The binder, a nanobody, covered a largely helical surface of the YdhG-like domain-containing protein from Bacteroides reticulotermitis. Small and hydrophobic side chains lined this patch, and a loop carrying acidic residues ran along one edge.

Target sequence: MITTDQYYTKFEEPLKGALLALRTYILHTDPAIREGVRYKIPFFYYKEWRLAFLWVKKKNIILGIISDYRLCPDGSKKDGMRMITIDPNEDFEIEIISRELNKQIALYKEASIQS

Starting nanobody: QVQLVESGGGLVQAGGSLRLSCAVSGRTFMIYDMGWFRQAPGKEREFVAGIIGYDGSTYVADSAKGRFTISRDNAKNSVYLQMDSLKPEDTALYYCAARHILRRRRGYGPEDFDYWGQGTQVTVSS

A model of the two together, with the target as the first chain:
């Protein structure tokens, strides 16, 4: 079983640095965010709710931002997803990444207060 | 957004030492690469030293290698520049600077950093 640290260190630059920067950014967006491994890739959680993942597809990074179905009462039992494709050789679309991530965290924060 | 406040400047004799501090407020500074720049009268602002947010790797300009050390204290959200073996040519206004860790351009020019402190004066007398 691969650990989170082993996942990141197996890549060469520029992927390794980009992944580590994204990891650090996500983990420091809110103190309730935790990292784990799911499907052999890094997963991030806000408390018990799935928040995000980092997946390397060829030479790009897929940042998946997850809307946990347990907070969607329409009965779908299917997580919502927004995927952002990141080229590690280009400047990141920081504003888009930040906006999408913080939007989902805000929804989880609101749900936490009411629960 | 983020505020940077430098301190620790002053007047020192050649061969002496100073320790500059940069307090970072607003957000955790782990999501920033941090740097020290300096500007002498009549000269352009130049890179002195930097530290990468996600792994703490450090970089020091050739003019300062072996004499200056950059470090950080994550618990205090602070970055330090230890300056040893100071020379009169080190006399300058020293700035703390920051850039978001997701900014992938890897330059060390002033144009590569987004947030700046007010500066702290270092004067080295002969």
């Amino acid at each position: 079983m691969i650990t989170t640290d082993q996942y990141y260190t197996k890549f060469e630059e520029p992927l390794k640095g980009a992944l580590l920067a994204l990891r650090t950014y996500i983990l420091h967006t809110d103190p309730a965010i935790r990292e784990g491994v799911r499907y052999k890739i890094p997963f991030f959680y806000y408390k018990e709710w799935r928040l995000a993942f980092l997946w390397v597809k060829k030479k790009n990074i897929i940042l998946g931002i997850i809307s946990d179905y347990r907070l969607c009462p329409d009965g779908s039992k299917k997580d919502g997803m927004r995927m952002i494709t990141i080229d590690p050789n280009e400047d990141f679309e920081i504003e888009i990444i930040s906006r999408e991530l913080n939007k989902q965290i805000a929804l989880y924060k609101e749900a936490s207060i009411q629960s | 957004q983020v505020q940077l406040v430098e301190s620790g400047g002053g007047l020192v004799q050649a061969g002496g030492s100073l320790r500059l501090s940069c307090a970072v407020s607003g957000r955790t500074f782990m999501i920033y690469d941090m740097g020290w720049f300096r500007q002498a009268p009549g000269k352009e602002r130049e890179f002195v030293a930097g530290i990468i947010g996600y792994d703490g790797s450090t970089y020091v300009a050739d003019s300062a290698k072996g004499r200056f050390t950059i470090s950080r204290d994550n618990a205090k959200n602070s970055v330090y520049l230890q300056m040893d073996s100071l020379k009169p040519e080190d006399t300058a206004l020293y700035y703390c600077a920051a850039r978001h860790i997701l900014r992938r351009r890897r330059g060390y020019g002033p144009e590569d950093f987004d947030y700046w402190g007010q500066g702290t004066q270092v004067t080295v007398s002969s």

Residues were numbered sequentially along each chain, without an antibody numbering scheme. At the start, the binder's CDR1 lay against target Y25 and H28, and its CDR2 met the helix from G17 to T24. CDR3 spanned that helix and the target stretch from E90 to I94. All structures and binding effects here were computed, and experiments might show something different. Each round made one substitution in the incumbent, the best design up to that point.

## Round 1: G53A

According to the model, G53A in CDR2 likely enhanced binding. Neither glycine nor alanine made steady contact with the target, so the contacts did not explain the gain. Alanine may have restricted the flexibility of the loop. The substitution was carried forward.

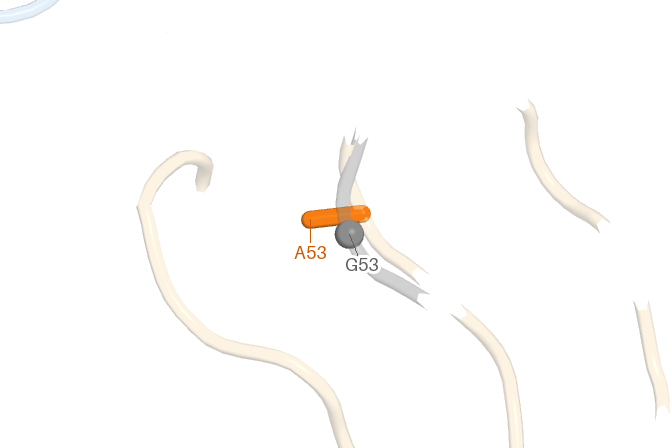
G53A, with the old side chain in gray and the new in orange; target residues, blue in the close-ups, were too distant to be drawn here. In every panel, a dashed line is a polar contact in that particular model; a bond that most other predictions lack is treated as absent in the text.

## Round 2: M30S

Following M30S in CDR1, the complex was predicted to be less stable. Serine still touched target H28, as methionine had, so no lost partner accounted for the decline. The shorter side chain possibly covered the histidine ring less well. M30 stayed.

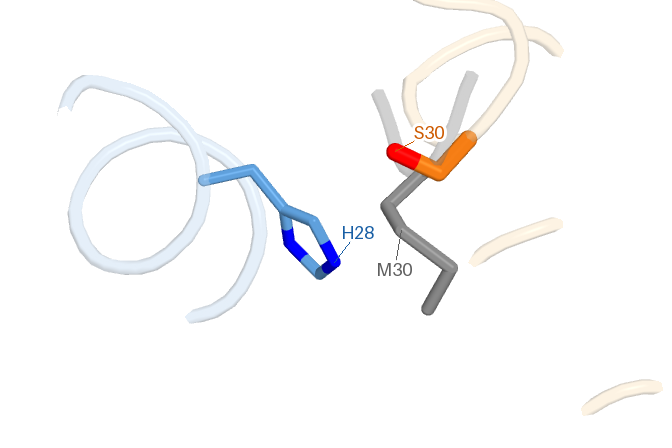
M30S beside target H28.

## Round 3: Y54N

With Y54N installed in CDR2, the nanobody was expected to be a far inferior binder. Tyrosine had rested against target G17, L20 and A21, whereas asparagine reached only L20. Binder R104 also lost contact with target A18. Glycine and alanine leave a shallow spot on a helix, which a flat ring probably covered better than a small polar amide. The incumbent stood.

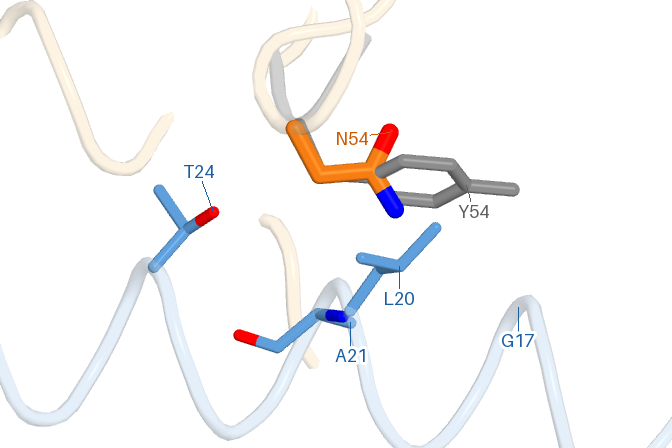
Y54N with target G17, L20, A21 and T24.

## Round 4: L102V

The model indicated that L102V in CDR3 likely diminished binding. Leucine had nestled among target A21, L22, Y25, F92, I94 and I97. Valine kept only F92 and I94, while adding a backbone-to-backbone hydrogen bond with F92. One carbon shorter, it apparently could not reach across this hydrophobic pocket, and L102 was retained.

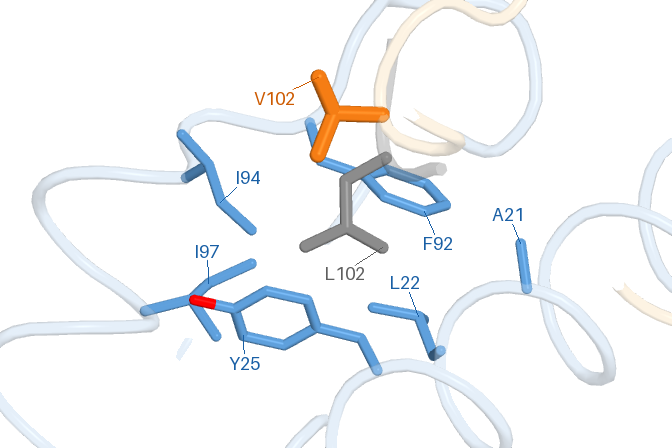
L102V among target A21, L22, Y25, F92, I94 and I97.

## Round 5: Y54W

After Y54W, the modelled complex was less stable. Tryptophan met the same target residues as tyrosine: G17, L20 and A21. The differences appeared at binder R104, which left target A18 and F92 for a contact with N89 and a salt bridge with D91. The larger ring may have disturbed the fit of CDR3 nearby. Tyrosine stayed.

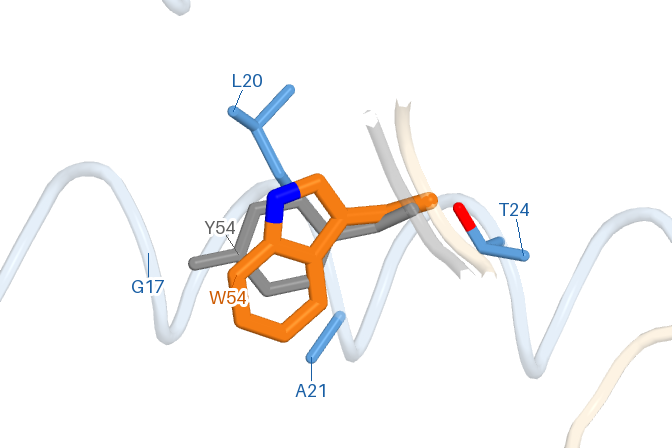
Y54W with target G17, L20, A21 and T24.

## Round 6: H100L

Carrying H100L in CDR3, the nanobody was predicted to be a much poorer binder. Histidine had touched both Y25 and I94 of the target, and leucine held only I94. A new hydrogen bond from binder R104 to the backbone of target P88 did not compensate. The flat histidine ring probably suited Y25 better than a branched aliphatic group, and H100 was kept.

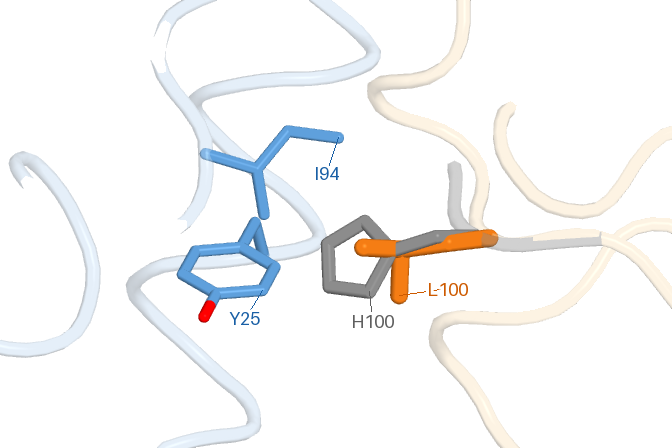
H100L next to target Y25 and I94.

## Round 7: R104F

By the model's account, R104F in CDR3 likely strengthened binding. Arginine had lain along target A18, E90, D91 and F92, with a backbone hydrogen bond to D91. Phenylalanine gave up the acidic residues, kept A18 and F92, and added G17 and A21. Binder R103 also gained contact with target I94, and binder R105 formed a hydrogen bond to the backbone of target P88. Despite the nearby acids, this position seemed better used for covering nonpolar surface. The design with G53A and R104F became the incumbent.

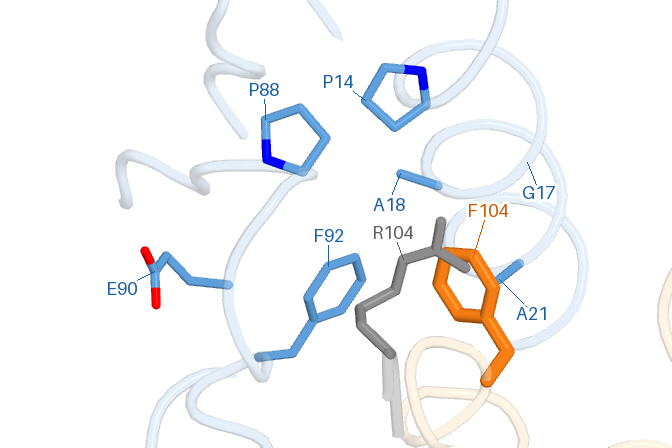
R104F with target P14, G17, A18, A21, P88, E90 and F92.

## Round 8: R105H

Following R105H in CDR3, the computed complex was less stable. Arginine's hydrogen bond to the backbone of target P88 gave way to a histidine that touched and hydrogen-bonded to target D91. A long, positively charged side chain plausibly suited this acidic loop better than a shorter, mostly neutral one. R105 remained.

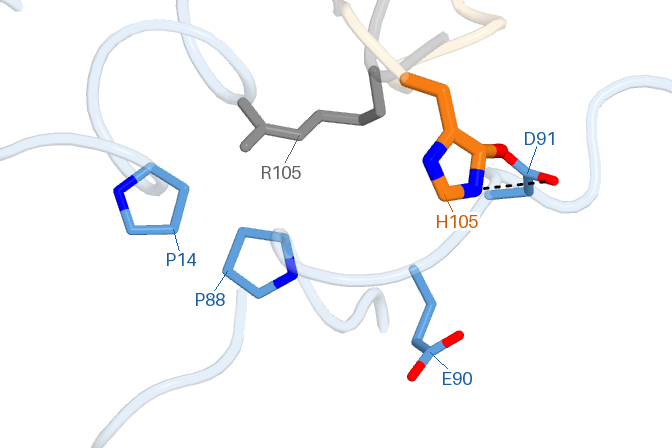
R105H near target P14, P88, E90 and D91.

## Round 9: M30E

With M30E in place, the nanobody was expected to bind about as well as the incumbent. Glutamate preserved the contact with target H28, which binder I31 now touched too. Taken with the serine result, this suggested that side-chain length mattered more here than hydrophobicity. The substitution was not carried forward.

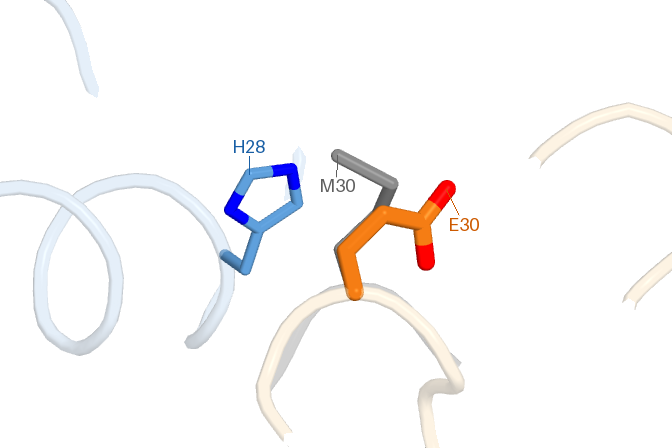
M30E beside target H28.

## Round 10: F104G

The model suggested that F104G likely weakened binding by a large margin. The ring's contacts with target G17, A18, A21 and F92 vanished, and glycine offered only a backbone hydrogen bond to D91. Binder R103 lost target I94, and binder R105 lost its bond to target P88. Removing the ring presumably uncovered nonpolar surface and loosened the neighbouring residues. F104 stayed.

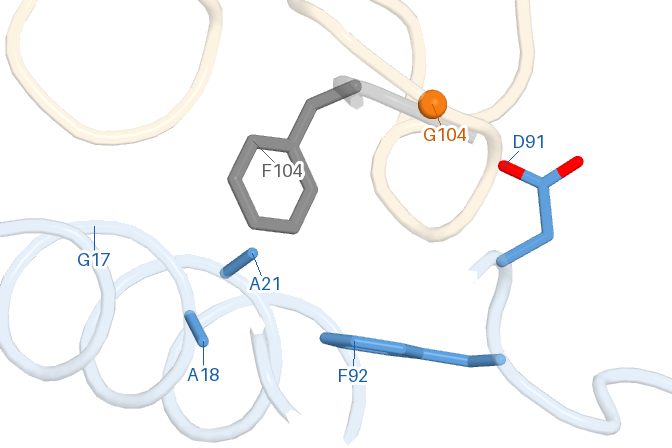
F104G with target G17, A18, A21, D91 and F92.

## Round 11: L102G

After L102G, the complex was predicted to be far less stable. Leucine's hydrophobic contacts were all lost, with just a backbone-to-backbone hydrogen bond to target F92 in their place, and the nanobody shifted on the target. Binder F104 traded target G17 for E90, while binder R103 and R105 let go of target I94 and P88, respectively. As with valine, the hydrogen bond seemed a poor replacement for a filled pocket. The incumbent was unchanged.

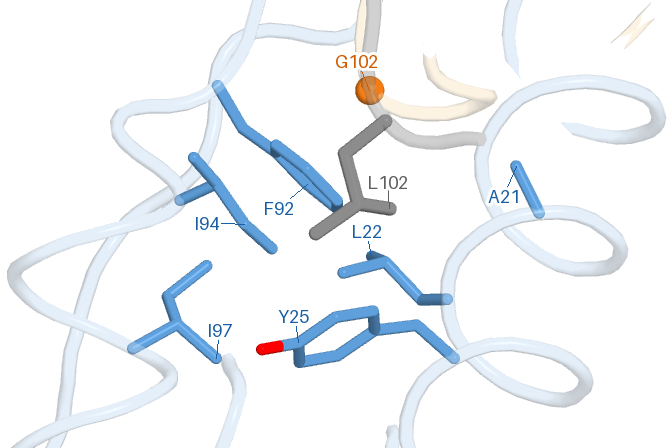
L102G among target A21, L22, Y25, F92, I94 and I97.

## Round 12: D33N

With D33N installed in CDR1, the nanobody was predicted to be a superior binder. Neither residue touched the target steadily, but the CDR3 contacts changed. Binder F104 moved from target G17 and A21 to L22 and I86, binder R105 gained contact with target D91, and binder L102 lost target F92. Removing a negative charge may have let CDR3 settle differently, though the contacts did not establish a cause. D33N joined G53A and R104F in the incumbent.

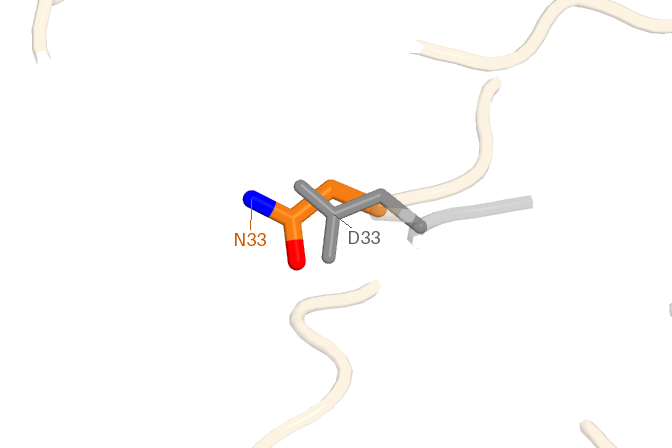
D33N, with no target residue near enough to be drawn.

## Round 13: Y54D

According to the model, Y54D likely diminished binding greatly. Aspartate kept target L20 and A21, lost G17, and added a contact with T24 and a hydrogen bond to the A21 backbone. Elsewhere, binder F104 lost target L22, and a salt bridge between binder R105 and target D91 broke. A short, charged group was probably ill suited to this nonpolar stretch of helix. Y54 was kept.

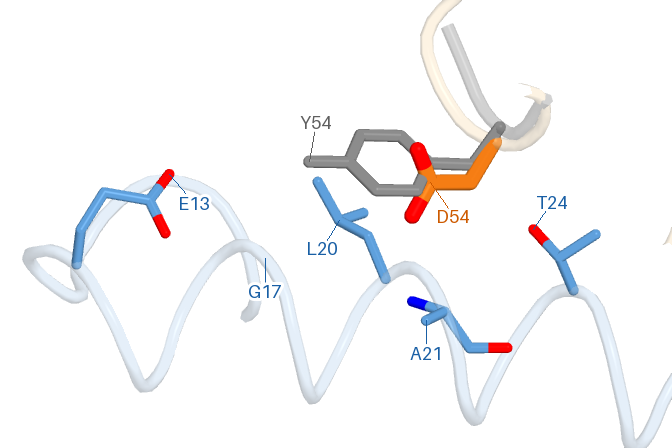
Y54D with target E13, G17, L20, A21 and T24.

## Round 14: F104L

Following F104L, the modelled complex was less stable. Leucine retained target A18, P88 and F92 but did not reach L22 or I86. Binder L102 regained target F92, while binder R106 lost a salt bridge with target E13. Hydrophobicity alone appeared insufficient without the size and shape of the ring, and F104 remained.

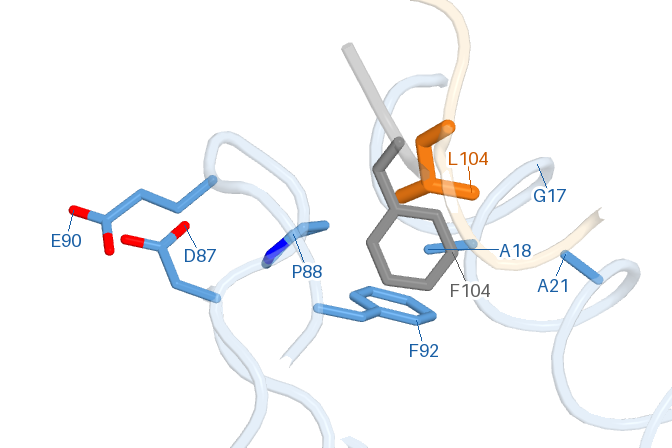
F104L with target G17, A18, A21, D87, P88, E90 and F92.

## Round 15: Y54N

With Y54N installed again, now alongside R104F and D33N, the nanobody was expected to be an inferior binder. Asparagine once more kept target L20 and lost G17 and A21, but this time it hydrogen-bonded to T24. That bond may have made the setback smaller than in round 3, although the surrounding design also differed. The incumbent stood.

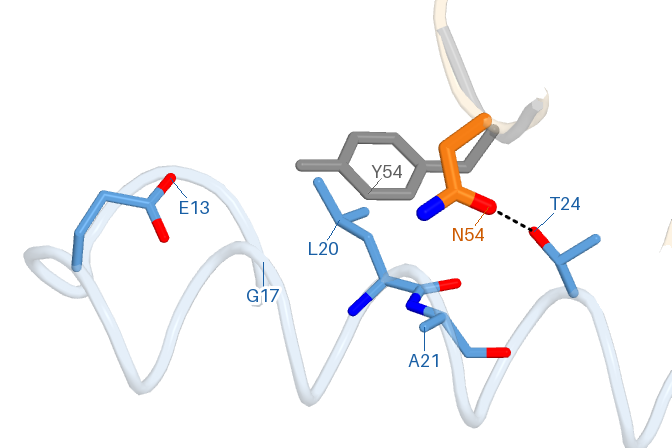
Y54N with target E13, G17, L20, A21 and T24.

## The resulting design

The best design overall carried D33N, G53A and R104F. It was predicted to bind far better than the starting nanobody, and its interface was modelled with confidence.

Final nanobody: QVQLVESGGGLVQAGGSLRLSCAVSGRTFMIYNMGWFRQAPGKEREFVAGIIAYDGSTYVADSAKGRFTISRDNAKNSVYLQMDSLKPEDTALYYCAARHILRFRRGYGPEDFDYWGQGTQVTVSS

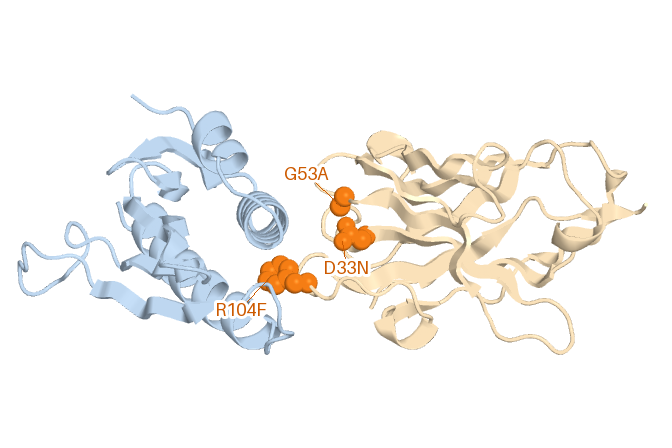
The whole final complex, with the target in pale blue, the binder in pale orange and the side chains that differ from the start as orange spheres.

The predictions favored a binder that covered the target's nonpolar surface with well-fitted side chains. In CDR3, that meant leucine at 102 reaching target A21, L22, Y25 and I94, phenylalanine at 104 between the helix and the loop, and histidine at 100 against target Y25. In CDR2, it meant tyrosine at 54 over target G17, L20 and A21. Binder I31, I101, R103 and R106 also made contact but were never varied.

Around that core, the model preferred arginine to histidine at binder position 105, by the acidic loop, and a longer side chain at 30, either methionine or glutamate. It also favored alanine at 53 and asparagine at 33, although neither had a steady target contact. The changes it disfavored were shortening 30, 102 or 104, putting leucine at 100, and giving 54 a small polar residue or the bulkier tryptophan. New hydrogen bonds did not make up for lost hydrophobic or aromatic contact at the core positions in any of these predictions.